The binder, an antibody Fv, covers a surface of a PqqD family protein from unclassified Bacteroidota where a set of strands meets neighbouring helices and loops. Every structure and binding effect described here comes from computation, with nothing measured.

The target sequence, which may be one domain of the protein: MDKKYVRKKELLSSRMDNEIVMMHPESGKYFALNPVASRIWDLLETPHNLNELIEKLLKEFDVSEETCCKEVSAFLKEMSEKKLVVISEQG

The starting design: VH: QVQLQQSGAELVKPGASVKLSCTPSGFTITYSYMQWVKQRPEQGLEWIGRIFPGNGSTKYDPKFQGKATITADTSSNTAYLQLSSLTSEDTAVYYCASLYYFTILGERLEYWGQGTTVTVSS VL: DIEMTQSPSSLGVSVGEKVTMSCKSSQNVPVFFGVVYFLAWYQQKPGQSPKLLIYWNFFHESGVPDRFTGTGSGTDFTLTISSVKAEDLAVYYCQQRSGGLYTFGAGTKLELK

In silico complex, binder last:
């Protein structure tokens, strides 16, 4: 069963070049997403599972599948723990 | 423990080219901006440019276009600065620096190398 | 082209003194959410690499003492050291990021009287 991830709606964000600056809604802290994280954020406007994200990122970035899987999984876990990305329910 | 190890000092002739390297330990450059900064003797800092190795994207200060070429090799985890058509104005210490911010809370990790001295002597 | 003007170029101080130094940009420094200014302050001690102190004008890099404070907005920014310690003797550089380009000021040298 593949988890699907989607970003929370209406988070405050702003873009410069290939980077996104965001405000965390509960803590009020600010952070920036690098180009890879920004691309994942864009993709998560609609639900994606891990394999779908990795497949698209491997086409755009010079990274091995093993490294991509490890890093994207860690990013999604952190974003989910901080309530910026949610896991879609199924059935 | 994170360190940015830069290549050793260079003594070169005018008109030559030189290629400096910067290899981090403790993180992959793929998700970091790798930047280069020039500092001439007894002078301030000048930003040269940066690369995002994950997609090869570069940005240069216009002052260094045609002088500097920034590249990276993700398989060796190394960023490079090539300086061409060297003159006495290129005599400086060259620093590499990295910014890794694959974090949510706006925390950023910025590391600097020890610098590489380039001396252009006629 | 963006210019960053720092003043004074050199400043003599005694340990324990409060000091301020100025950084002025030729153009408004990019800001998001009214708070996130793309302006940083760096410290460089003799013979050492630069060290980031303040990012986004108001935020401390890890391990930076509370005596360092960034303030300002628009084109005018200030670094304040509330009580100078001997270890703070260095050159201080401001830097902004705009359009993916980074621009350093010329620096302010902090020295003992």

Numbering runs sequentially along each chain and follows no antibody scheme. Binder residues are marked heavy or light.

At the start, the light chain lies mainly over the strands, around target M16, V21 and Y30. The heavy chain covers the helix beginning at target P35 and V36, the loop from target F61 to V63, and the helical surface around target E71 and E78.

## Candidate 1: heavy N55Y

Heavy N55Y, in CDR-H2, lowers predicted affinity. The asparagine rests against target F61, and the tyrosine keeps that contact while also reaching target P35. The added contact does not explain the loss, though a rigid ring may be awkward to fit here. The starting design stays.

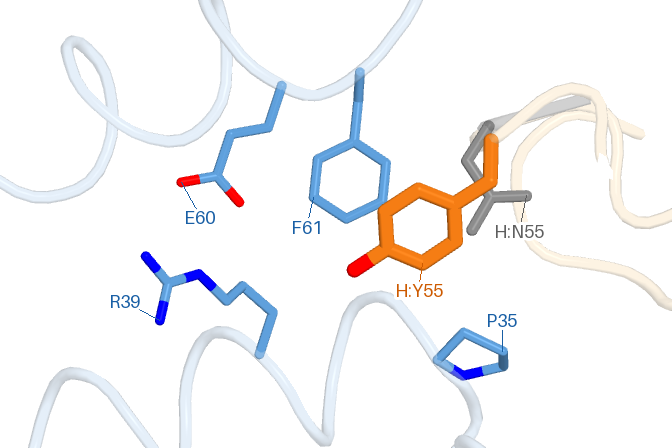
Heavy N55Y near target P35, R39, E60 and F61, with the old side chain gray, the new one orange and the target's residues blue. In every panel, a dashed line is a polar contact in that particular model; the text follows the consensus of the predictions, so the two can differ.

## Candidate 2: heavy F102Y

With heavy F102Y in CDR-H3, predicted affinity is about the same. The phenylalanine only grazes target N34, and the tyrosine makes no lasting contact. Its hydroxyl apparently finds no partner, and the substitution is not kept.

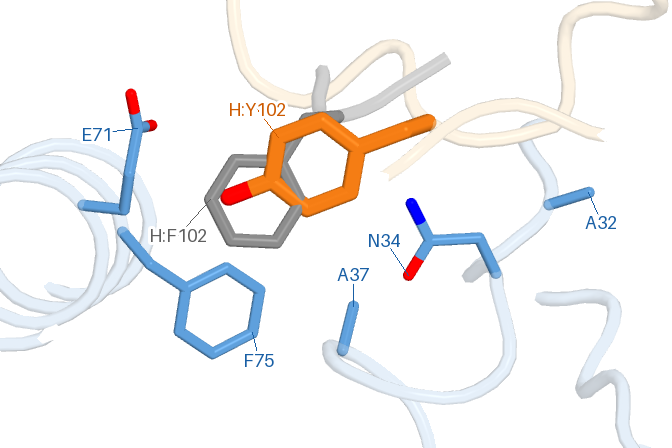
Heavy F102Y with target A32, N34, A37, E71 and F75.

## Candidate 3: light V35W

Predicted affinity is lower for light V35W, in CDR-L1. The valine sits against target Y30, which the tryptophan both touches and hydrogen-bonds to. Light F33, V36, W56 and F59 also surround that tyrosine, so crowding may cost more than the bond returns. The valine stays.

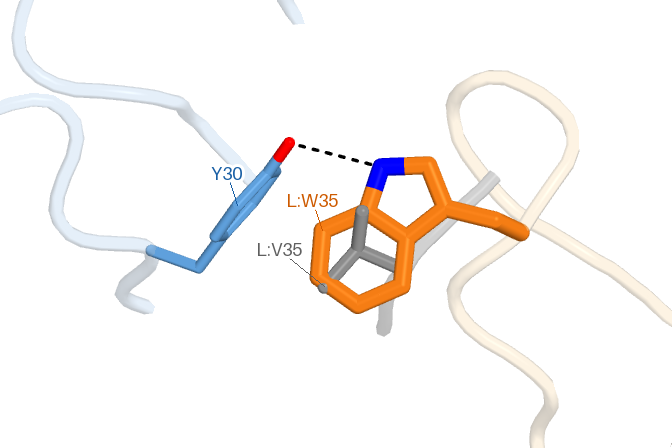
Light V35W beside target Y30.

## Candidate 4: heavy F52W

Heavy F52W, in CDR-H2, has lower predicted affinity and is set aside. The phenylalanine bridges target P35 and V36 on the helix and F61 on the loop. Tryptophan keeps the helix contacts but trades target F61 for the polar N34, which suggests that the smaller ring fits this hydrophobic patch better.

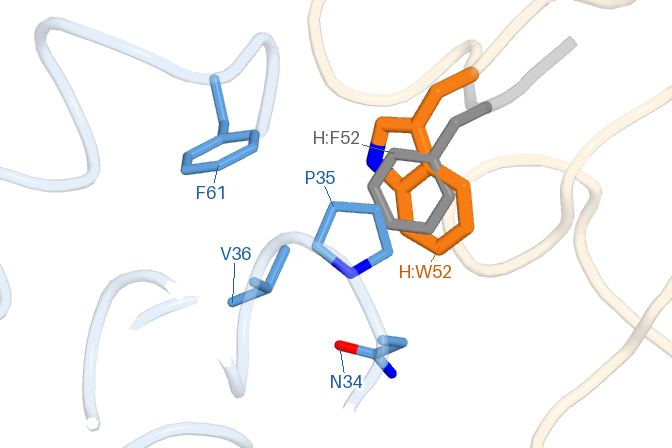
Heavy F52W among target N34, P35, V36 and F61.

## Candidate 5: heavy G106A

Heavy G106A, in CDR-H3, leaves predicted affinity essentially unchanged. The glycine brushes target F31 and A32, whereas the alanine brushes target E78, and the backbone of heavy L105 gains a hydrogen bond to that glutamate. The loop seems to settle differently for no net benefit, so the glycine remains.

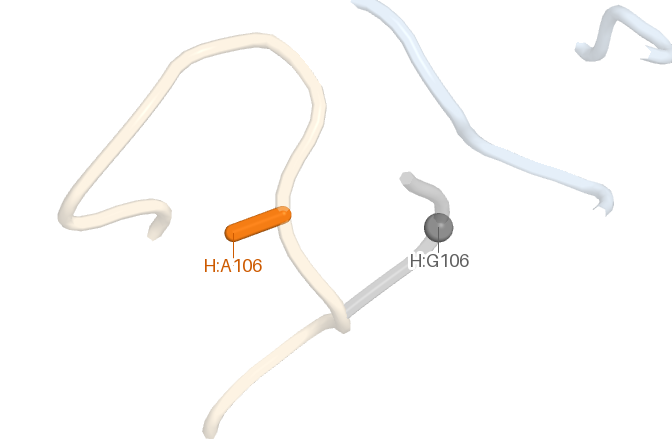
Heavy G106A, with the old binder laid onto the new pose and no target residue near enough to be drawn.

## Candidate 6: heavy F102Q

Predicted affinity holds level with heavy F102Q. A faint contact with target N34 gives way to an equally faint one with target A32. Aromatic and polar side chains fare alike, probably because this position is hardly engaged in the current pose. The starting design is still the best design so far.

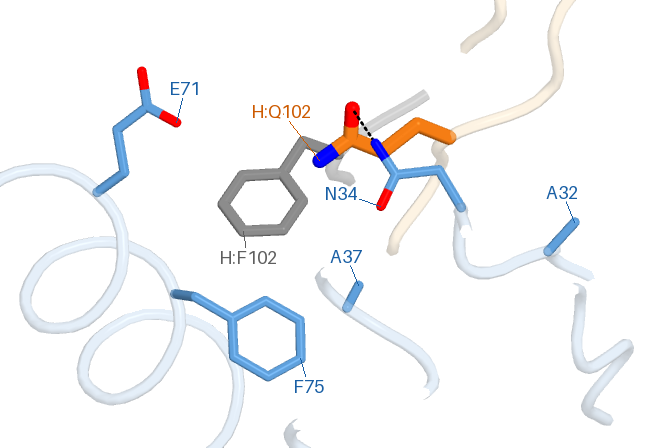
Heavy F102Q alongside target A32, N34, A37, E71 and F75.

## Candidate 7: heavy Y101G

Heavy Y101G, in CDR-H3, makes little difference to predicted affinity and is not kept. The tyrosine hydrogen-bonds to target E19 and leans on N34, while the glycine bonds to target N34 through its backbone. Light R97 gains contact with target M16, and heavy I104 loses target E78. These exchanges may offset one another, leaving even this large ring dispensable.

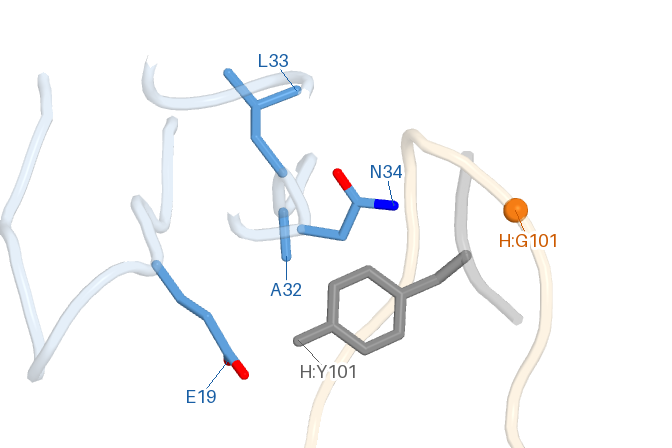
Heavy Y101G with target E19, A32, L33 and N34.

## Candidate 8: light V35L

Light V35L brings predicted affinity down. Leucine touches target Y30 just as valine does, and heavy L105 picks up target L84, so no lost contact accounts for the drop. Both larger replacements do worse, hinting that compact, β-branched valine suits the space or the shape of CDR-L1. It is retained.

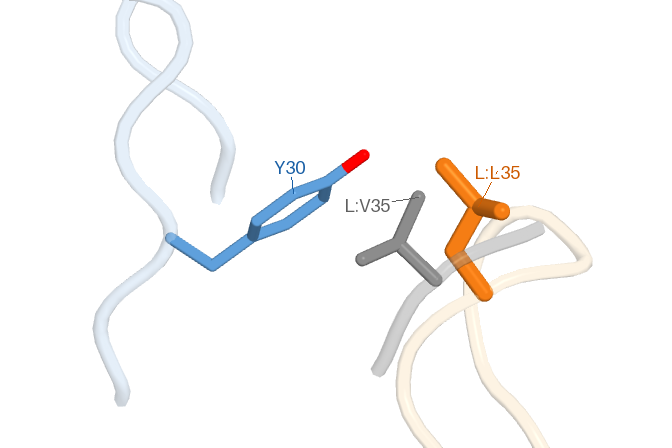
Light V35L next to target Y30.

## Candidate 9: heavy Y31F

For heavy Y31F, in CDR-H1, predicted affinity is higher. The backbone hydrogen bond to target N34 persists, as do the contacts with target V36 and E71, and the ring now also meets target V63. Burying a hydroxyl is costly unless it finds a partner, so removing it plausibly lets the ring settle between the valines. This becomes the best design so far.

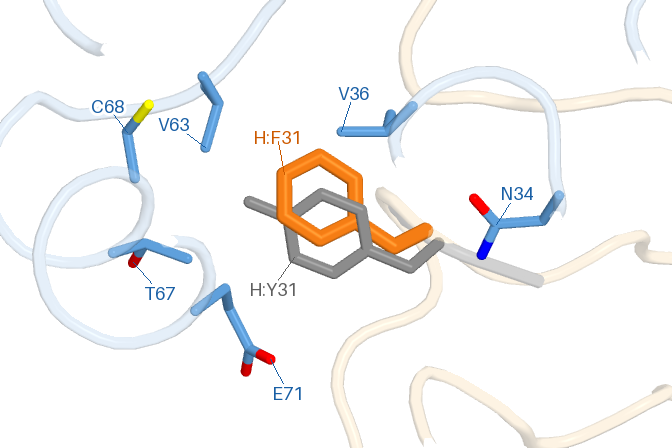
Heavy Y31F among target N34, V36, V63, T67, C68 and E71.

## Candidate 10: heavy K59R

Adding heavy K59R, in CDR-H2, leaves predicted affinity about where it was. The lysine has no persistent partner, while the arginine forms a salt bridge with target D17, and heavy Y100 gains a hydrogen bond to target E71. Such polar pairs may barely repay the water they displace. The substitution is not carried forward.

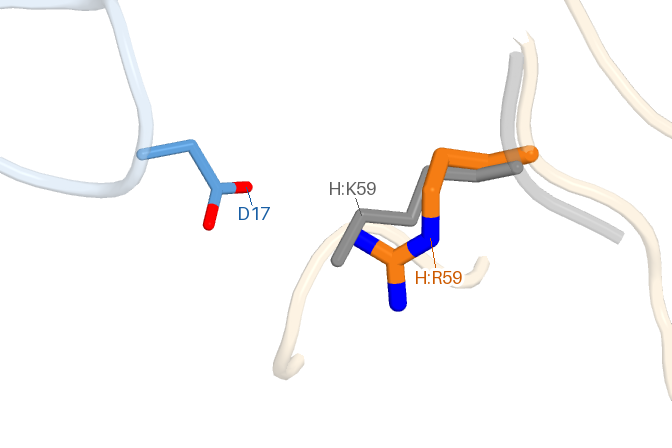
Heavy K59R and target D17.

## Candidate 11: heavy T30S

Heavy T30S, in CDR-H1, raises predicted affinity. Serine keeps the threonine's contact with target V63 and adds a hydrogen bond to the backbone of target D62. Nearby, heavy T28 reaches target T67 and heavy F31 reaches target C68, although light F59 slips off target Y30. Losing the methyl group probably lets CDR-H1 sit closer. The best design so far now carries heavy T30S/Y31F.

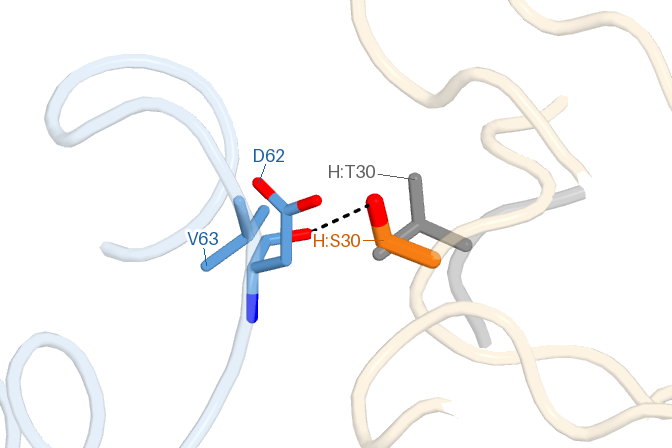
Heavy T30S beside target D62 and V63.

## Candidate 12: heavy I104V

Predicted affinity hardly moves with heavy I104V, in CDR-H3. The isoleucine touches target F31, E78 and M79, and the shorter valine keeps only E78. The lost hydrophobic contacts appear to be worth little in this pose, but nothing is gained either, and isoleucine stays.

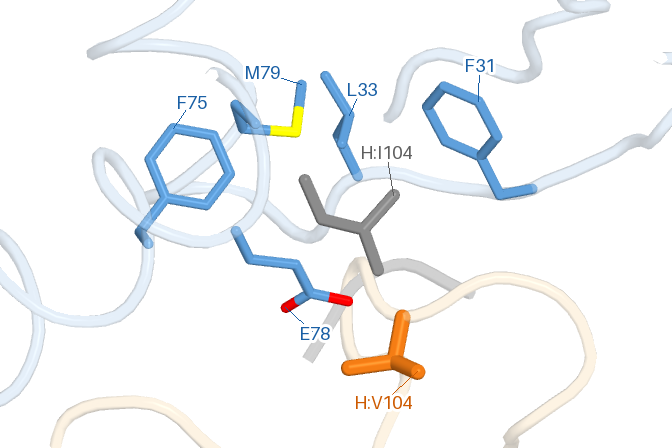
Heavy I104V with target F31, L33, F75, E78 and M79.

## Candidate 13: heavy T28D

Heavy T28D, in CDR-H1, gives much the same predicted affinity. Both residues lie against target T67, and the aspartate adds a hydrogen bond to it. Bringing a negative charge to this acidic region may cancel the benefit. The threonine is kept.

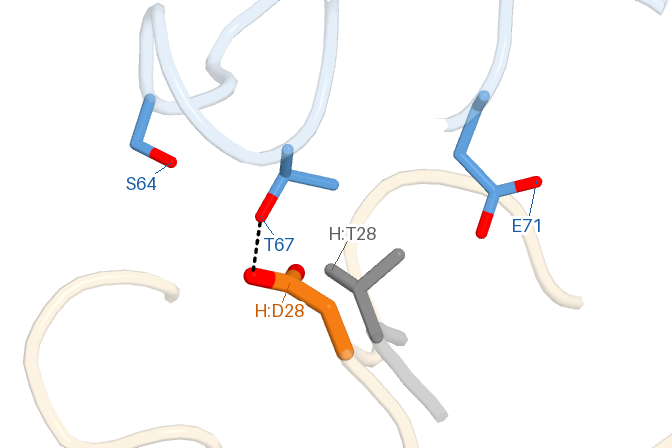
Heavy T28D near target S64, T67 and E71.

## Candidate 14: heavy G54I

With heavy G54I, in CDR-H2, predicted affinity is far lower. The glycine makes a backbone-to-backbone hydrogen bond with target D62. Isoleucine touches target V36, F61 and V63 but gives up that bond. Heavy S30 also loses target D62 and V63, and heavy F31 loses target C68. The branched side chain likely acts as a wedge, holding both CDRs off the target's loop. The glycine stays.

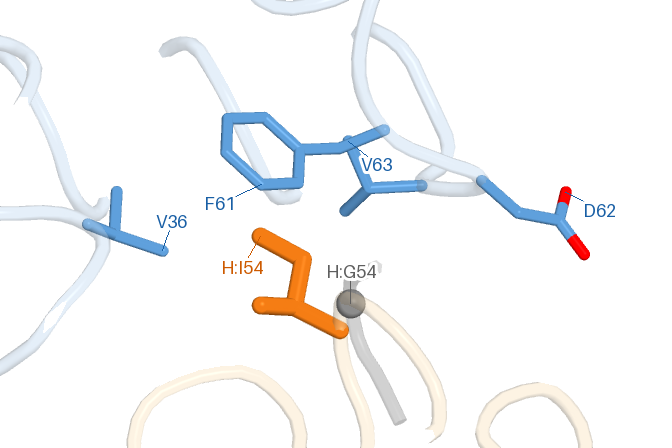
Heavy G54I against target V36, F61, D62 and V63.

## Candidate 15: light F32V

Light F32V, in CDR-L1, is about neutral for predicted affinity. The phenylalanine covers target M16 and V21, the valine covers target S14 and V21, and light F59 returns to target Y30. A smaller hydrophobic residue seems adequate on these strands, but it is not adopted.

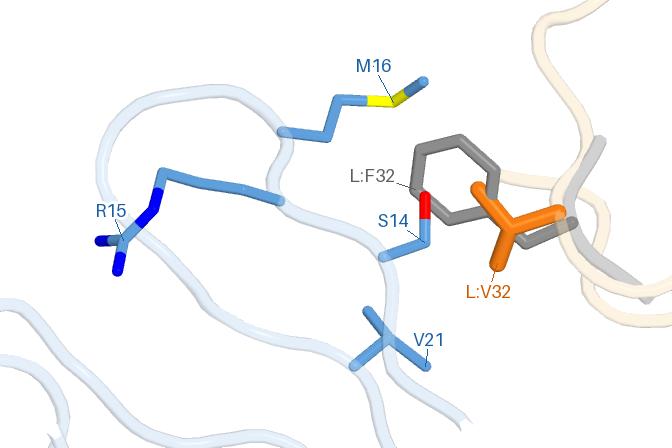
Light F32V over target S14, R15, M16 and V21.

## Candidate 16: heavy N55E

Predicted affinity shows no clear change for heavy N55E. Glutamate keeps the contact with target F61, reaches P35 and hydrogen-bonds to N18, while heavy F52 loses target F61. Gains and loss may balance, and a flexible side chain seems easier to accommodate here than tyrosine. The asparagine remains.

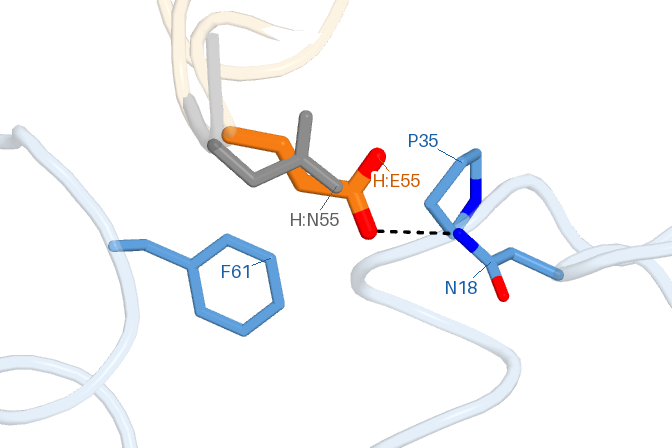
Heavy N55E with target N18, P35 and F61.

## Candidate 17: heavy T103M

Heavy T103M, in CDR-H3, yields higher predicted affinity and is kept. The threonine has no stable contact, whereas methionine reaches target L33, F75, E78 and L84. Its long, flexible, nonpolar side chain plausibly anchors the loop in this mostly hydrophobic patch. Heavy Y100 gains a hydrogen bond to target E19 and contact with N34, heavy F31 reaches target F61, and heavy I104 leaves target F31. Some of the benefit may therefore come from the surroundings resettling.

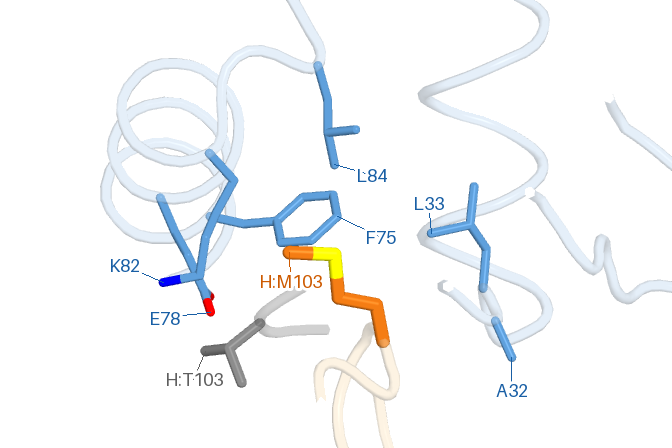
Heavy T103M with target A32, L33, F75, E78, K82 and L84, the old binder laid onto the new pose.

## The overall best design

The best design carries heavy T30S/Y31F/T103M with the light chain unchanged. Its predicted affinity is far higher than that of the start, and its interface is modelled with confidence.

Its sequence: VH: QVQLQQSGAELVKPGASVKLSCTPSGFTISFSYMQWVKQRPEQGLEWIGRIFPGNGSTKYDPKFQGKATITADTSSNTAYLQLSSLTSEDTAVYYCASLYYFMILGERLEYWGQGTTVTVSS VL: DIEMTQSPSSLGVSVGEKVTMSCKSSQNVPVFFGVVYFLAWYQQKPGQSPKLLIYWNFFHESGVPDRFTGTGSGTDFTLTISSVKAEDLAVYYCQQRSGGLYTFGAGTKLELK

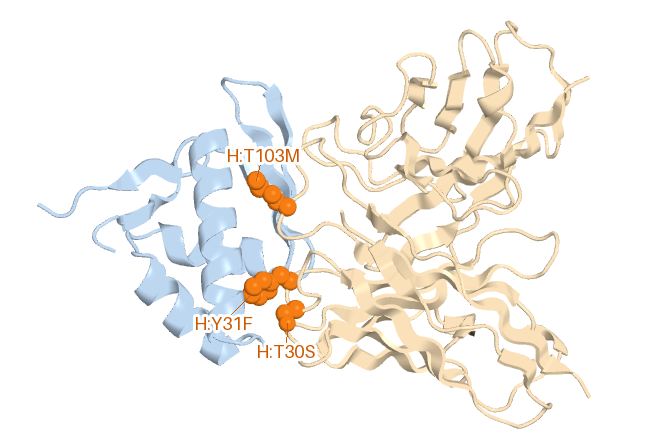
The whole final complex, with the target pale blue, the binder pale orange and the side chains that differ from the start as orange spheres.

## What this target wants

Around target V36 and the F61 to V63 loop, the predictions favor a close approach. That means phenylalanine at heavy 31 and 52, a small hydrogen-bonding serine at heavy 30, and glycine at heavy 54. Heavy S30, G54 and the framework residue T74 all hydrogen-bond to target D62.

At target L33, F75 and L84, they favor a long hydrophobic side chain such as methionine at heavy 103. With it in place, heavy F102 and I104 pair backbone to backbone with target N34 and A32, and heavy F102 lies against target V36, A37, E71 and F75. The tolerance seen earlier in CDR-H3 may not carry over to this arrangement.

On the strands, the modelled interface rests on nonpolar light chain residues: F32, F33 and F38 around target V21, and F33, V35, V36, W56 and F59 around target Y30. Light R97 forms salt bridges with target D17 and E19. Of these positions, only light 32 and 35 are varied, with valine tolerated at the first and preferred at the second.

The predictions argue against extra bulk at light 35, tryptophan at heavy 52, tyrosine at heavy 55 and, above all, a large side chain at heavy 54. New polar contacts from heavy 28, 55 or 59 bring no clear predicted gain. The favored changes let the backbones meet closely and set nonpolar side chains into the target's hydrophobic patches.